# Side-chain replacements in a minibinder against a Bacillales nucleotidyltransferase domain-containing protein

Target sequence: MQLDEKIKNQIIKIAQNYEGVEKVILFGSRARGDALERSDIDLAIEAEKIVESDWLDLYFQLQEELDTLLSIDVVWLTEASDELKTNIKREGCVLYDNAKTETKHEQS

Starting binder, 90 residues: QPVKDYIIVVVIPNGFKMLVKKNVKPSKLLELKEKLKALVDPKKIKNAKNVVVKQGKDFILVKVEFDRPLSEKEIEKIAKKVAKKAKKLL

Predicted starting complex, target first:
């Protein structure tokens, strides 16, 4: 996975404020390990039951609050095609999992 | 098309936000941005004070804040009118 640890931590800090976010998954070249320095950051958000107001707030924060000049591609997994979902499942790296935030991984 | 196009409009304290997700060529997205910017121009929306329109790769974010307190129902009426006009631009 080719993602700056600072940026990863910023994504997690944003996502954990939204109960409706189940997972944040890095995909694309940075997940595969063939990213160029200027490659996009491709994020898939598993949030089947997120309300639209929270989705929009999350989207705004991810586009405005990350300390990077790279383009952030944010995919609402519910709205992704079956082909894209399959690719994300195959090559994706889970950055955040709400089911595990209440475990002893808070120091990682 | 790997992701569906969509619009979300949400009322916020004393304003509204809008997200337009649209997968088109950069030049077409820029044209859409300029049309949306004109749609939310402070000269056209009574009491609009702070208007932000930001374009990304396949999206446009809009935030409108008003120069005086408006009720949630007043804001919702304005936001719905803007959303209806924005949908016609797609």
């Amino acid at each position: 996975m080719q993602l700056d640890e600072k940026i990863k931590n910023q994504i997690i800090k944003i996502a954990q404020n939204y109960e409706g976010v189940e997972k944040v998954i890095l995909f694309g070249s940075r997940a595969r390990g063939d990213a160029l320095e200027r490659s996009d950051i491709d994020l898939a958000i598993e949030a089947e039951k997120i309300v639209e107001s929270d989705w929009l707030d999350l989207y705004f924060q991810l586009q405005e609050e990350l300390d990077t000049l790279l383009s952030i591609d944010v995919v609402w997994l519910t709205e992704a095609s079956d082909e894209l979902k399959t690719n994300i499942k195959r090559e994706g790296c889970v950055l955040y999992d709400n089911a595990k935030t209440e475990t002893k991984h808070e120091q990682s | 098309q790997p992701v569906k196009d969509y619009i979300i409009v949400v009322v916020i304290p004393n304003g509204f936000k809008m997200l337009v997700k649209k997968n088109v060529k950069p030049s077409k997205l820029l044209e859409l941005k300029e049309k949306l910017k004109a749609l939310v121009d402070p000269k056209k929306i009574k009491n609009a004070k702070n208007v932000v329109v930001k374009q990304g790769k396949d999206f446009i974010l809009v935030k409108v804040e008003f120069d005086r307190p408006l009720s949630e129902k007043e804001i919702e009426k304005i936001a719905k009118k803007v959303a209806k006009k924005a949908k016609k631009l797609l």

The site on this nucleotidyltransferase domain-containing protein combines a helical face, bearing Trp55, Leu56, Tyr59 and Phe60, with a neighbouring strand that runs through Asp73, Val74, Val75 and Trp76. Acidic target residues, including Asp40, Glu52 and Asp57, are scattered around it. The starting binder meets this surface with four strands and adjoining loops.

All structures and binding outcomes described here are computed, and none has been measured experimentally. Each mutant is made from the best design so far, called the parent, and compared with it.

## The strands facing the target helix

Introduced into the starting binder, I8L/K21M produces a large predicted loss in binding. In the parent, binder Ile8 on strand 1 rests against target Glu52, Leu56 and Trp76, while binder Lys21 on strand 2 hydrogen-bonds to target Tyr59 and the backbone of Val74. Leucine moves the side-chain branch point and methionine lacks the amino group needed for those bonds, so either may contribute. The mutant has no reliably modelled placement, and the parent stands.

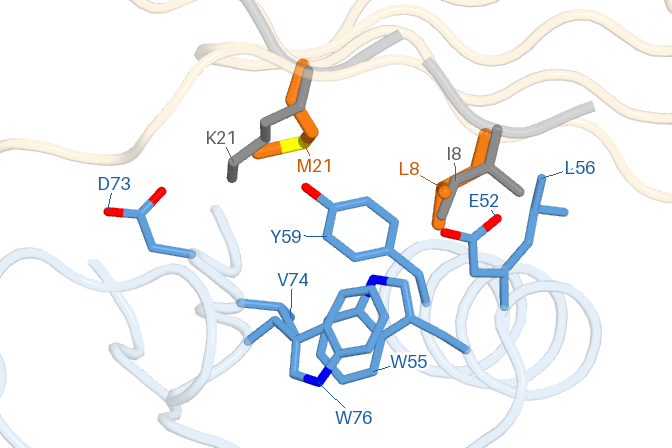
I8L/K21M near target Leu56, Tyr59, Val74 and Trp76, with old side chains in gray, new ones in orange and target residues in blue. Each close-up shows one of several predicted models, with close polar atoms joined by dashes; the description keeps to bonds found in a majority of the models.

Q55E/K63R yields a binder predicted to grip the target more firmly than the parent. Binder position 55, on strand 3, makes no lasting contact as either residue. On strand 4, binder Lys63 is likewise unengaged, but Arg63 lies against target Phe60 and forms a salt bridge with Glu64. Its flat, charged guanidinium group plausibly suits an aromatic ring beside a carboxylate, though its effect is not isolated. Elsewhere, binder Lys4 gains a backbone hydrogen bond and packing with target Glu79, and binder Tyr6 reaches target Trp76. This mutant becomes the parent.

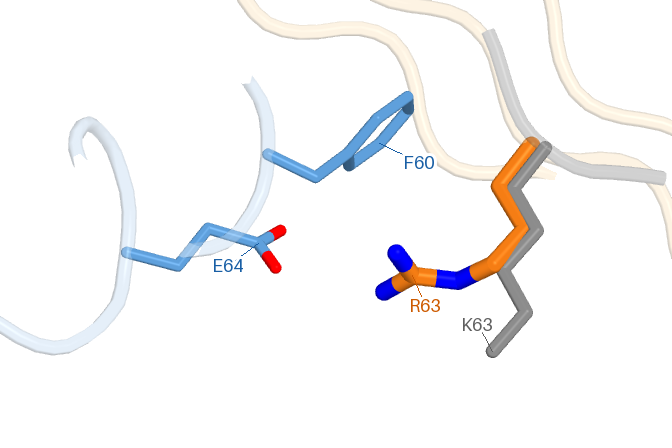
K63R beside target Phe60 and Glu64.

The binder carrying K17Y/L61M falls far short of the parent in predicted binding and cannot be positioned with confidence. Binder Lys17 on strand 2 ordinarily lies across target Leu56 and Phe60 and pairs with Asp57, a charge pairing that tyrosine cannot supply. Binder Leu61 on strand 4 fits against target Tyr59, Phe60 and Gln63, where flexible methionine may sit less snugly. Neither replacement is kept.

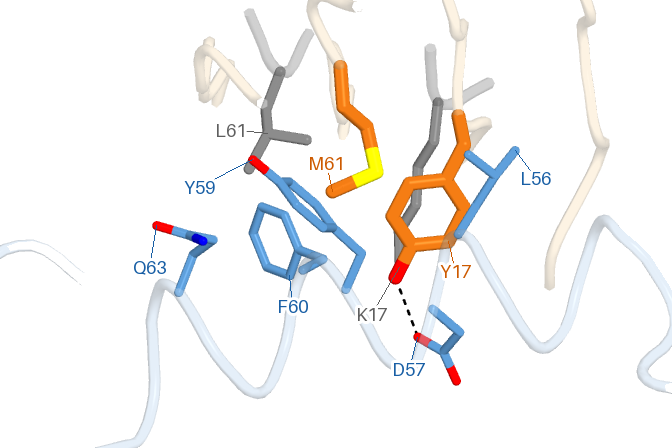
K17Y/L61M with target Leu56, Asp57, Tyr59, Phe60 and Gln63.

In the same parent, L19F/L61N causes a steep drop in predicted binding, leaving no dependable model of the complex. Binder Leu19 on strand 2 covers target Leu56 and Tyr59, next to the surface covered by binder Leu61. Phenylalanine may crowd this patch, while asparagine brings a polar amide to the target's aromatic rings. The pair is discarded.

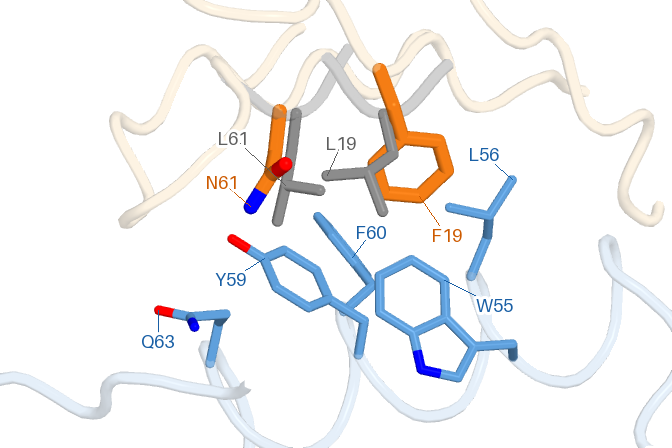
L19F/L61N against target Leu56, Tyr59, Phe60 and Gln63.

V10H/D58V/L61I gives a binder expected to hold the target far less firmly. In the parent, binder Val10 on strand 1 touches target Ser53 and Leu56, and binder Asp58 sits in a loop near the like-charged target Asp73. Valine removes that charge, but histidine adds bulk at position 10 and isoleucine reshapes the side chain facing target Phe60. With no credible placement, these effects cannot be separated, and all are dropped.

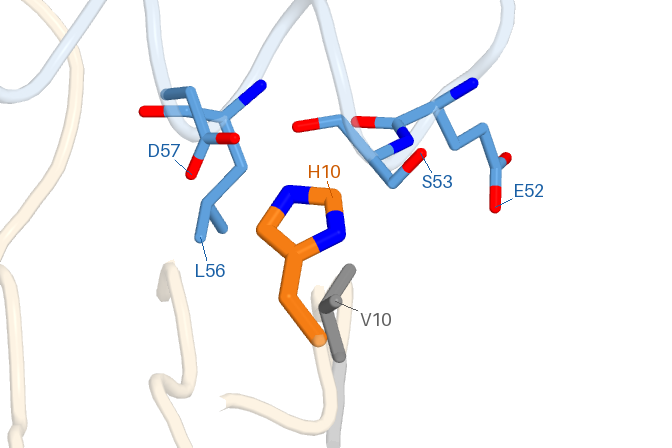
V10H near target Ser53 and Leu56, with the mutant laid onto the parent's pose.

With V3P/K17R, the binder greatly underperforms the parent in predicted binding, and its position on the target is uncertain. Binder Val3, in the N-terminal loop, contacts target Val75; proline here would constrain the backbone. Arginine preserves the charge with which binder Lys17 meets target Asp57, so charge at this position is evidently not enough to sustain the mutant. The parent is unchanged.

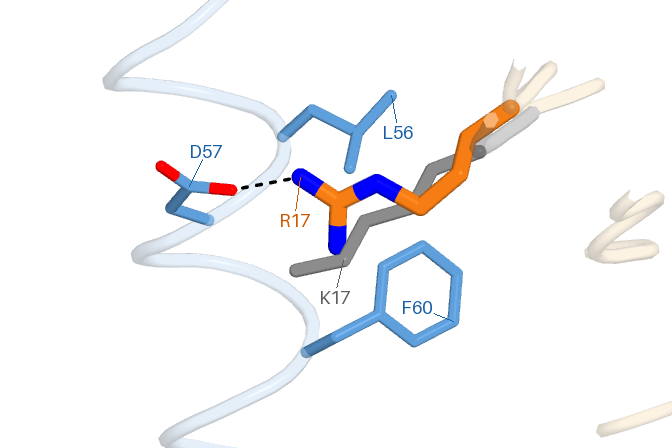
K17R with target Leu56, Asp57 and Phe60.

## Around target Tyr59 and Asp73

Introducing K21M/F59R sharply reduces predicted binding, and no convincing complex emerges. Methionine again removes the group through which binder Lys21 bonds to target Tyr59 and Val74. On strand 4, binder Phe59 presses against target Tyr59 and Gln63, and arginine exchanges its ring for a long, charged chain. Disturbing both partners of the target tyrosine may explain the result. The pair is set aside.

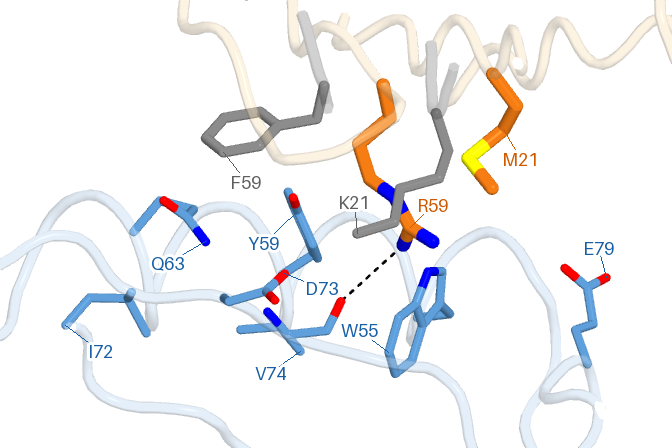
K21M/F59R around target Tyr59, Gln63 and Val74.

V10K/F59A yields a binder with a weaker predicted grip than the parent. Binder Lys10 keeps the valine's contacts with target Ser53 and Leu56 and adds a salt bridge to Asp57, while binder Lys57 comes to rest on target Asp73. However, binder Ala59 touches only target Tyr59, giving up Gln63, and binder Lys21 loses its hydrogen bond to that tyrosine. The added charge pair apparently does not offset these losses, and the parent is retained.

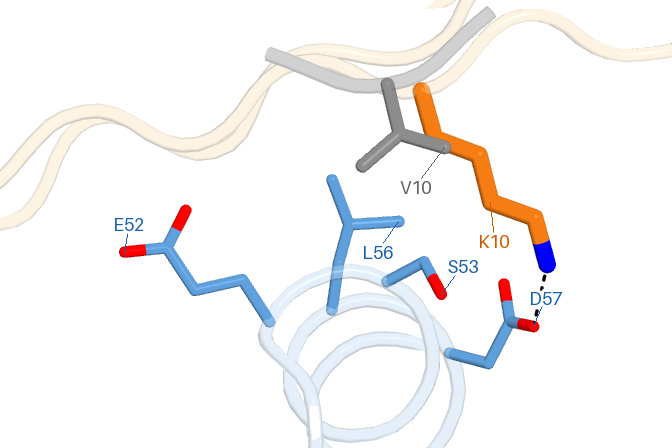
V10K beside target Ser53, Leu56 and Asp57.

The binder carrying K44Y/F59H/A83K outperforms the parent in predicted binding. Binder positions 44, in a loop, and 83, in helix 2, have no persistent target contact before or after. Binder His59 keeps the packing on target Tyr59 and Gln63 and adds a hydrogen bond to Tyr59, although binder Lys54 releases the backbone of target Gln63. A ring that can also hydrogen-bond seems well suited here, but the other replacements could contribute indirectly. All three pass into the new parent.

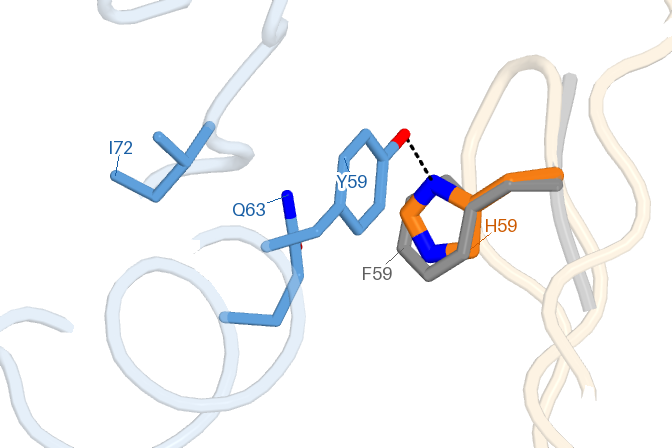
F59H with target Tyr59, Gln63 and Ile72.

Placed in this parent, P2W/V10T/L19K produces a severe predicted loss, with no well-defined binding mode. Binder Pro2 normally makes a backbone hydrogen bond to target Ser81, and tryptophan may alter the shape of its loop. Threonine and lysine bring a hydroxyl and a charge to binder positions 10 and 19, which both cover target Leu56, probably making a poorer match for its nonpolar surface. None is carried forward.

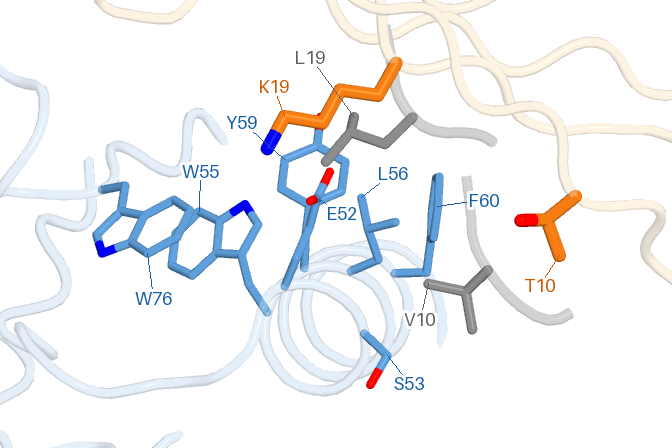
V10T/L19K near target Ser53, Leu56 and Tyr59.

V24A/D58N gives a binder predicted to hold the target more tightly than the parent. Binder loop position 24 makes no stable contact with either side chain. Binder Asn58 is similar in size to the aspartate it replaces but neutral, so a like-charge approach to target Asp73 becomes a hydrogen bond. Binder Lys57 also gains a salt bridge to target Asp42 and packing on Asp73, and binder Lys21 settles against target Tyr59. Relief of repulsion is the likely explanation, although D58N is not tested alone. This mutant is the next parent.

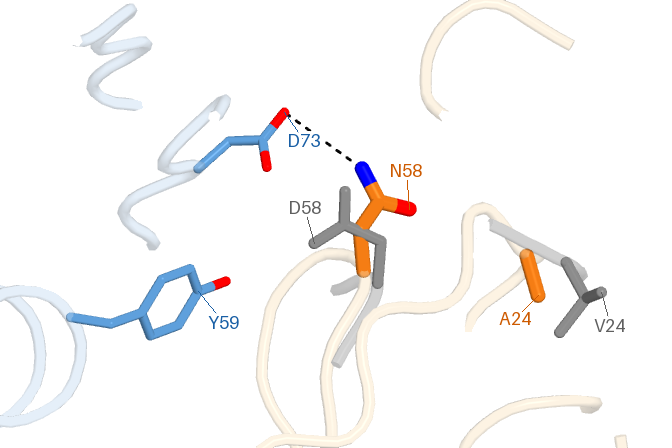
V24A/D58N with target Tyr59 and Asp73.

Bearing I8R/K17W/H59L, the binder trails the parent by a wide predicted margin and finds no trustworthy placement. Arginine puts a charge where binder Ile8 nestles among target Glu52, Trp55, Leu56 and Trp76. Tryptophan cannot reproduce the salt bridge from binder Lys17 to target Asp57, nor leucine the hydrogen bond from binder His59 to target Tyr59. Any of these could matter, and all are rejected.

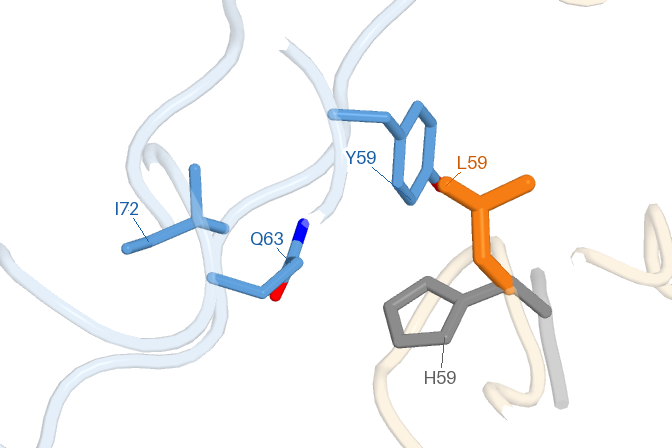
H59L near target Tyr59 and Gln63, with the mutant superposed on the parent's pose.

## The loops and the edges of the sheet

In the same parent, K4S/K57Q produces a large loss in computed binding. Binder Ser4 keeps the backbone hydrogen bond and packing that lysine makes with target Glu79. Binder Gln57 still touches target Asp73 but surrenders the salt bridges to Asp40 and Asp42, and binder Asn58 no longer bonds to target Asp73. The changes centre on this loop, suggesting that the target's aspartate cluster favors a positive partner. The parent stays.

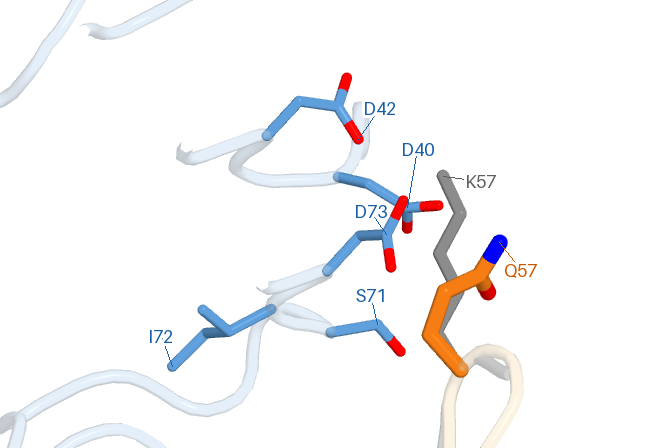
K57Q beside target Asp40, Asp42 and Asp73.

K17E/L19E yields a binder whose predicted grip is much weaker, with no confidently modelled complex. Binder Glu17 would face target Asp57 with a like charge in place of a salt bridge, and binder Glu19 would put a carboxylate on target Leu56 and Tyr59. Repulsion and the cost of burying charge are both plausible causes. Neither replacement is adopted.

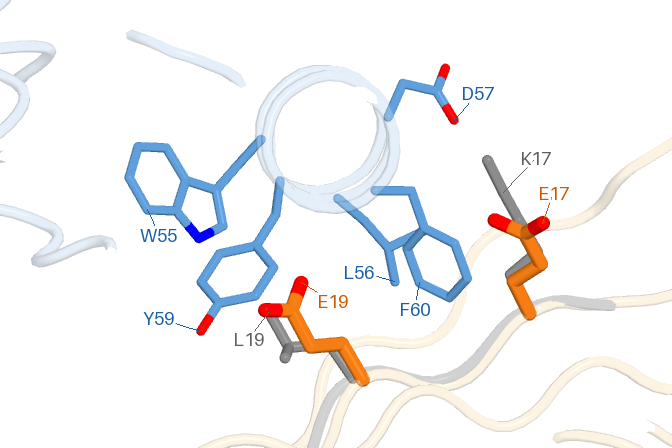
K17E/L19E near target Leu56, Asp57 and Tyr59, with the mutant overlaid on the parent's pose.

The I8L/H59S mutant underperforms the parent in predicted binding. Binder Leu8 touches only target Glu52, leaving Trp55, Leu56 and Trp76. Binder Ser59 still contacts and hydrogen-bonds to target Tyr59 but no longer reaches Gln63. Binder Tyr6 and Lys21 also lose packing on target Trp76 and Tyr59, respectively, while binder Lys54 regains the backbone of target Gln63. Shape therefore seems to matter even where hydrophobicity or hydrogen bonding is conserved. The parent is kept.

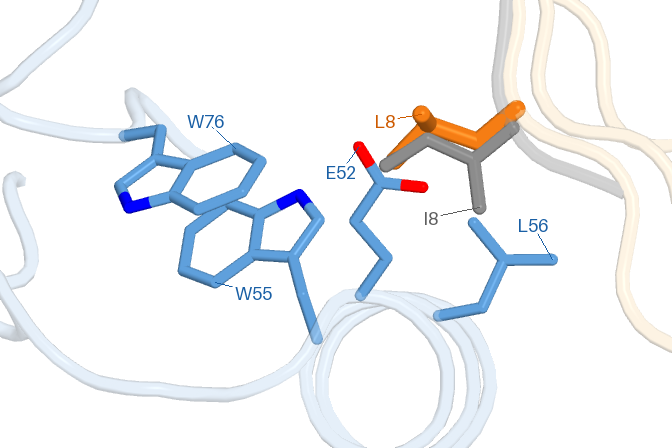
I8L among target Glu52, Trp55, Leu56 and Trp76.

Introduced into the parent, K57G/R63Y lowers predicted binding. Binder Gly57 only grazes target Tyr59, Ile72 and Asp73 and has no side chain to pair with Asp40 or Asp42. Binder Tyr63 maintains neither of the arginine's contacts with target Phe60 and Glu64, and binder Lys17 loses its salt bridge to target Asp57. Lost charge pairing probably underlies the decline, though the contacts do not explain why it is milder than with K4S/K57Q. Both replacements are dropped.

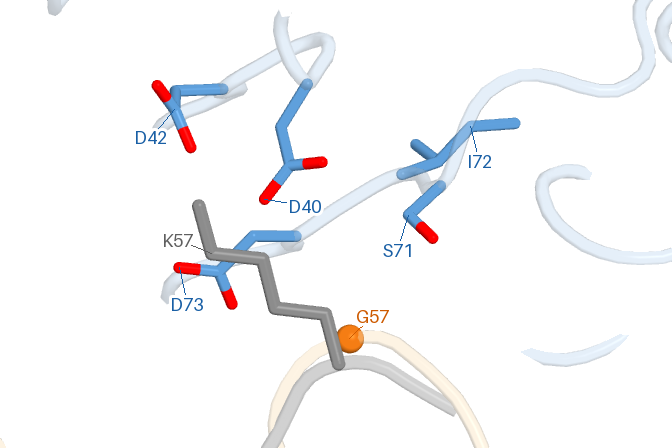
K57G near target Asp40, Asp42, Ile72 and Asp73.

## Strands 2 and 4 over target Phe60

K17R/L61V gives a binder predicted to grip far less firmly than the parent. Binder Arg17 reproduces the lysine's contacts with target Leu56, Phe60 and Asp57. The shorter binder Val61 keeps target Phe60 but loses Tyr59 and Gln63. Binder Lys21 also loses its hydrogen bonds to target Tyr59 and Val74, and binder Arg63 its salt bridge to target Glu64. Poorer filling at position 61 may loosen the surrounding interface, but arginine, present in V3P/K17R as well, cannot be ruled out. The parent stands.

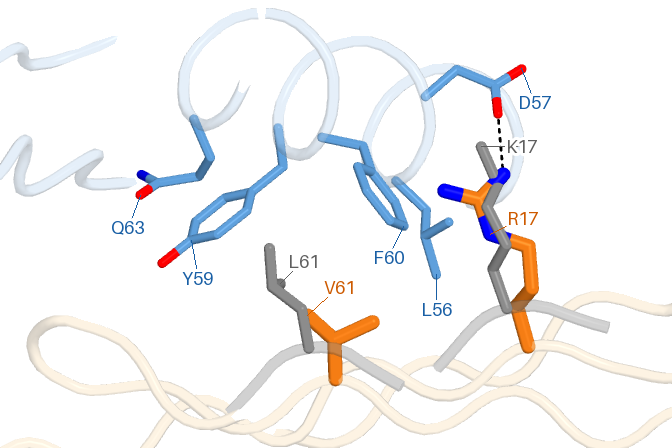
K17R/L61V against target Leu56, Asp57, Tyr59, Phe60 and Gln63.

Carrying M18F/V62L, the binder falls well below the parent in predicted binding, by a large margin. Before and after, binder position 18 on strand 2 merely brushes target Leu56 and Phe60, and position 62 on strand 4 brushes Phe60. Further away, binder Lys21 loses packing on target Tyr59, and binder Lys57 loses packing on target Asp40 and its salt bridge to Asp42. Direct contacts do not account for this; the larger side chains may distort the binder's own sheet. The pair is not retained.

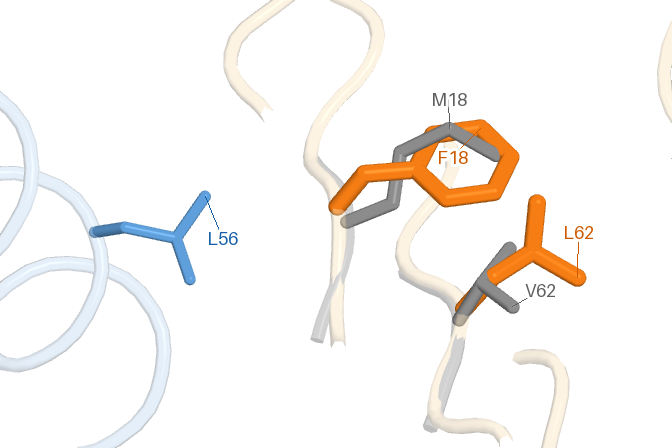
M18F/V62L near target Leu56.

In the parent, P2D/K17Q produces a large predicted loss and shifts the binder to a different pose. Binder Asp2 lacks the proline's backbone hydrogen bond to target Ser81 and only skims Glu79. Binder Gln17 hydrogen-bonds to target Asp57, without the lysine's salt bridge or its packing on Leu56 and Phe60. Either change could help unseat the binder, and neither is kept.

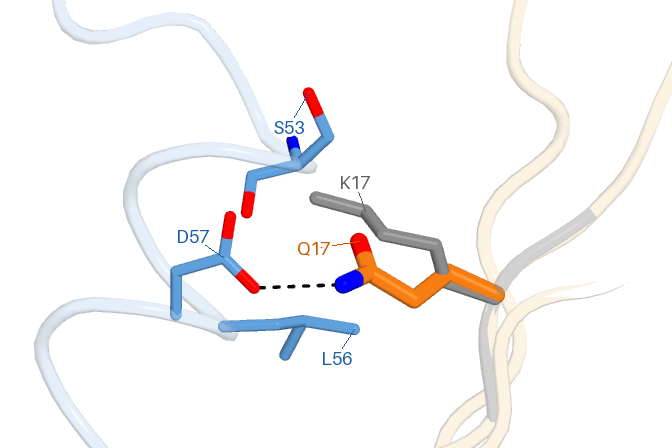
K17Q near target Ser53, Leu56 and Asp57, with the parent laid onto the mutant's pose.

## The interface as a whole

The best design carries V24A/K44Y/Q55E/D58N/F59H/K63R/A83K. It is predicted to bind far better than the starting binder, through a confidently modelled interface.

Final sequence: QPVKDYIIVVVIPNGFKMLVKKNAKPSKLLELKEKLKALVDPKYIKNAKNVVVKEGKNHILVRVEFDRPLSEKEIEKIAKKVKKKAKKLL

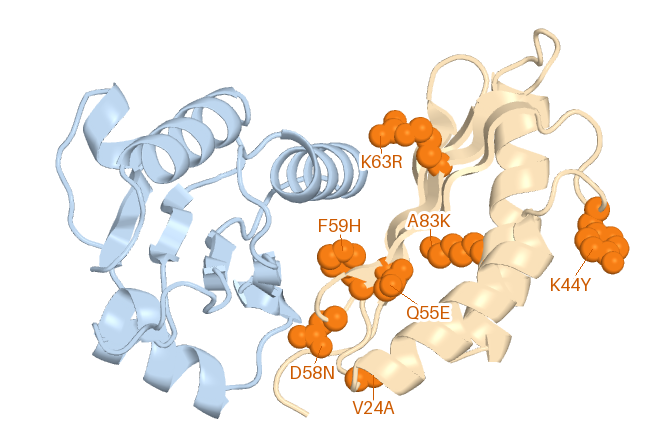
The final complex, with the target in pale blue, the binder in pale orange and side chains that differ from the start as orange spheres.

Because every mutant combines replacements, preferences at single positions remain inferences. At the centre, the predictions favor closely fitted aliphatic side chains: binder Ile8, Val10, Leu19 and Leu61 over target Trp55, Leu56, Tyr59, Phe60 and Trp76. They favor a ring at binder position 59, preferably histidine, which both packs on and hydrogen-bonds to target Tyr59. Binder Lys21 links that tyrosine to target Asp73 and the Val74 backbone, while binder Pro2, Val3, Lys4 and Tyr6 secure one edge along target Val75, Trp76, Glu79 and Ser81.

Around this centre, the predictions favor positive side chains facing the target's acids: binder Lys17 at target Asp57, binder Lys57 at target Asp40 and Asp42, and binder Arg63 at target Glu64. Neutral asparagine suits binder position 58 beside target Asp73. They disfavor acids facing the target's aspartates, removal of those positive charges, polar or reshaped side chains in the hydrophobic centre, and added bulk at binder positions 18 and 62.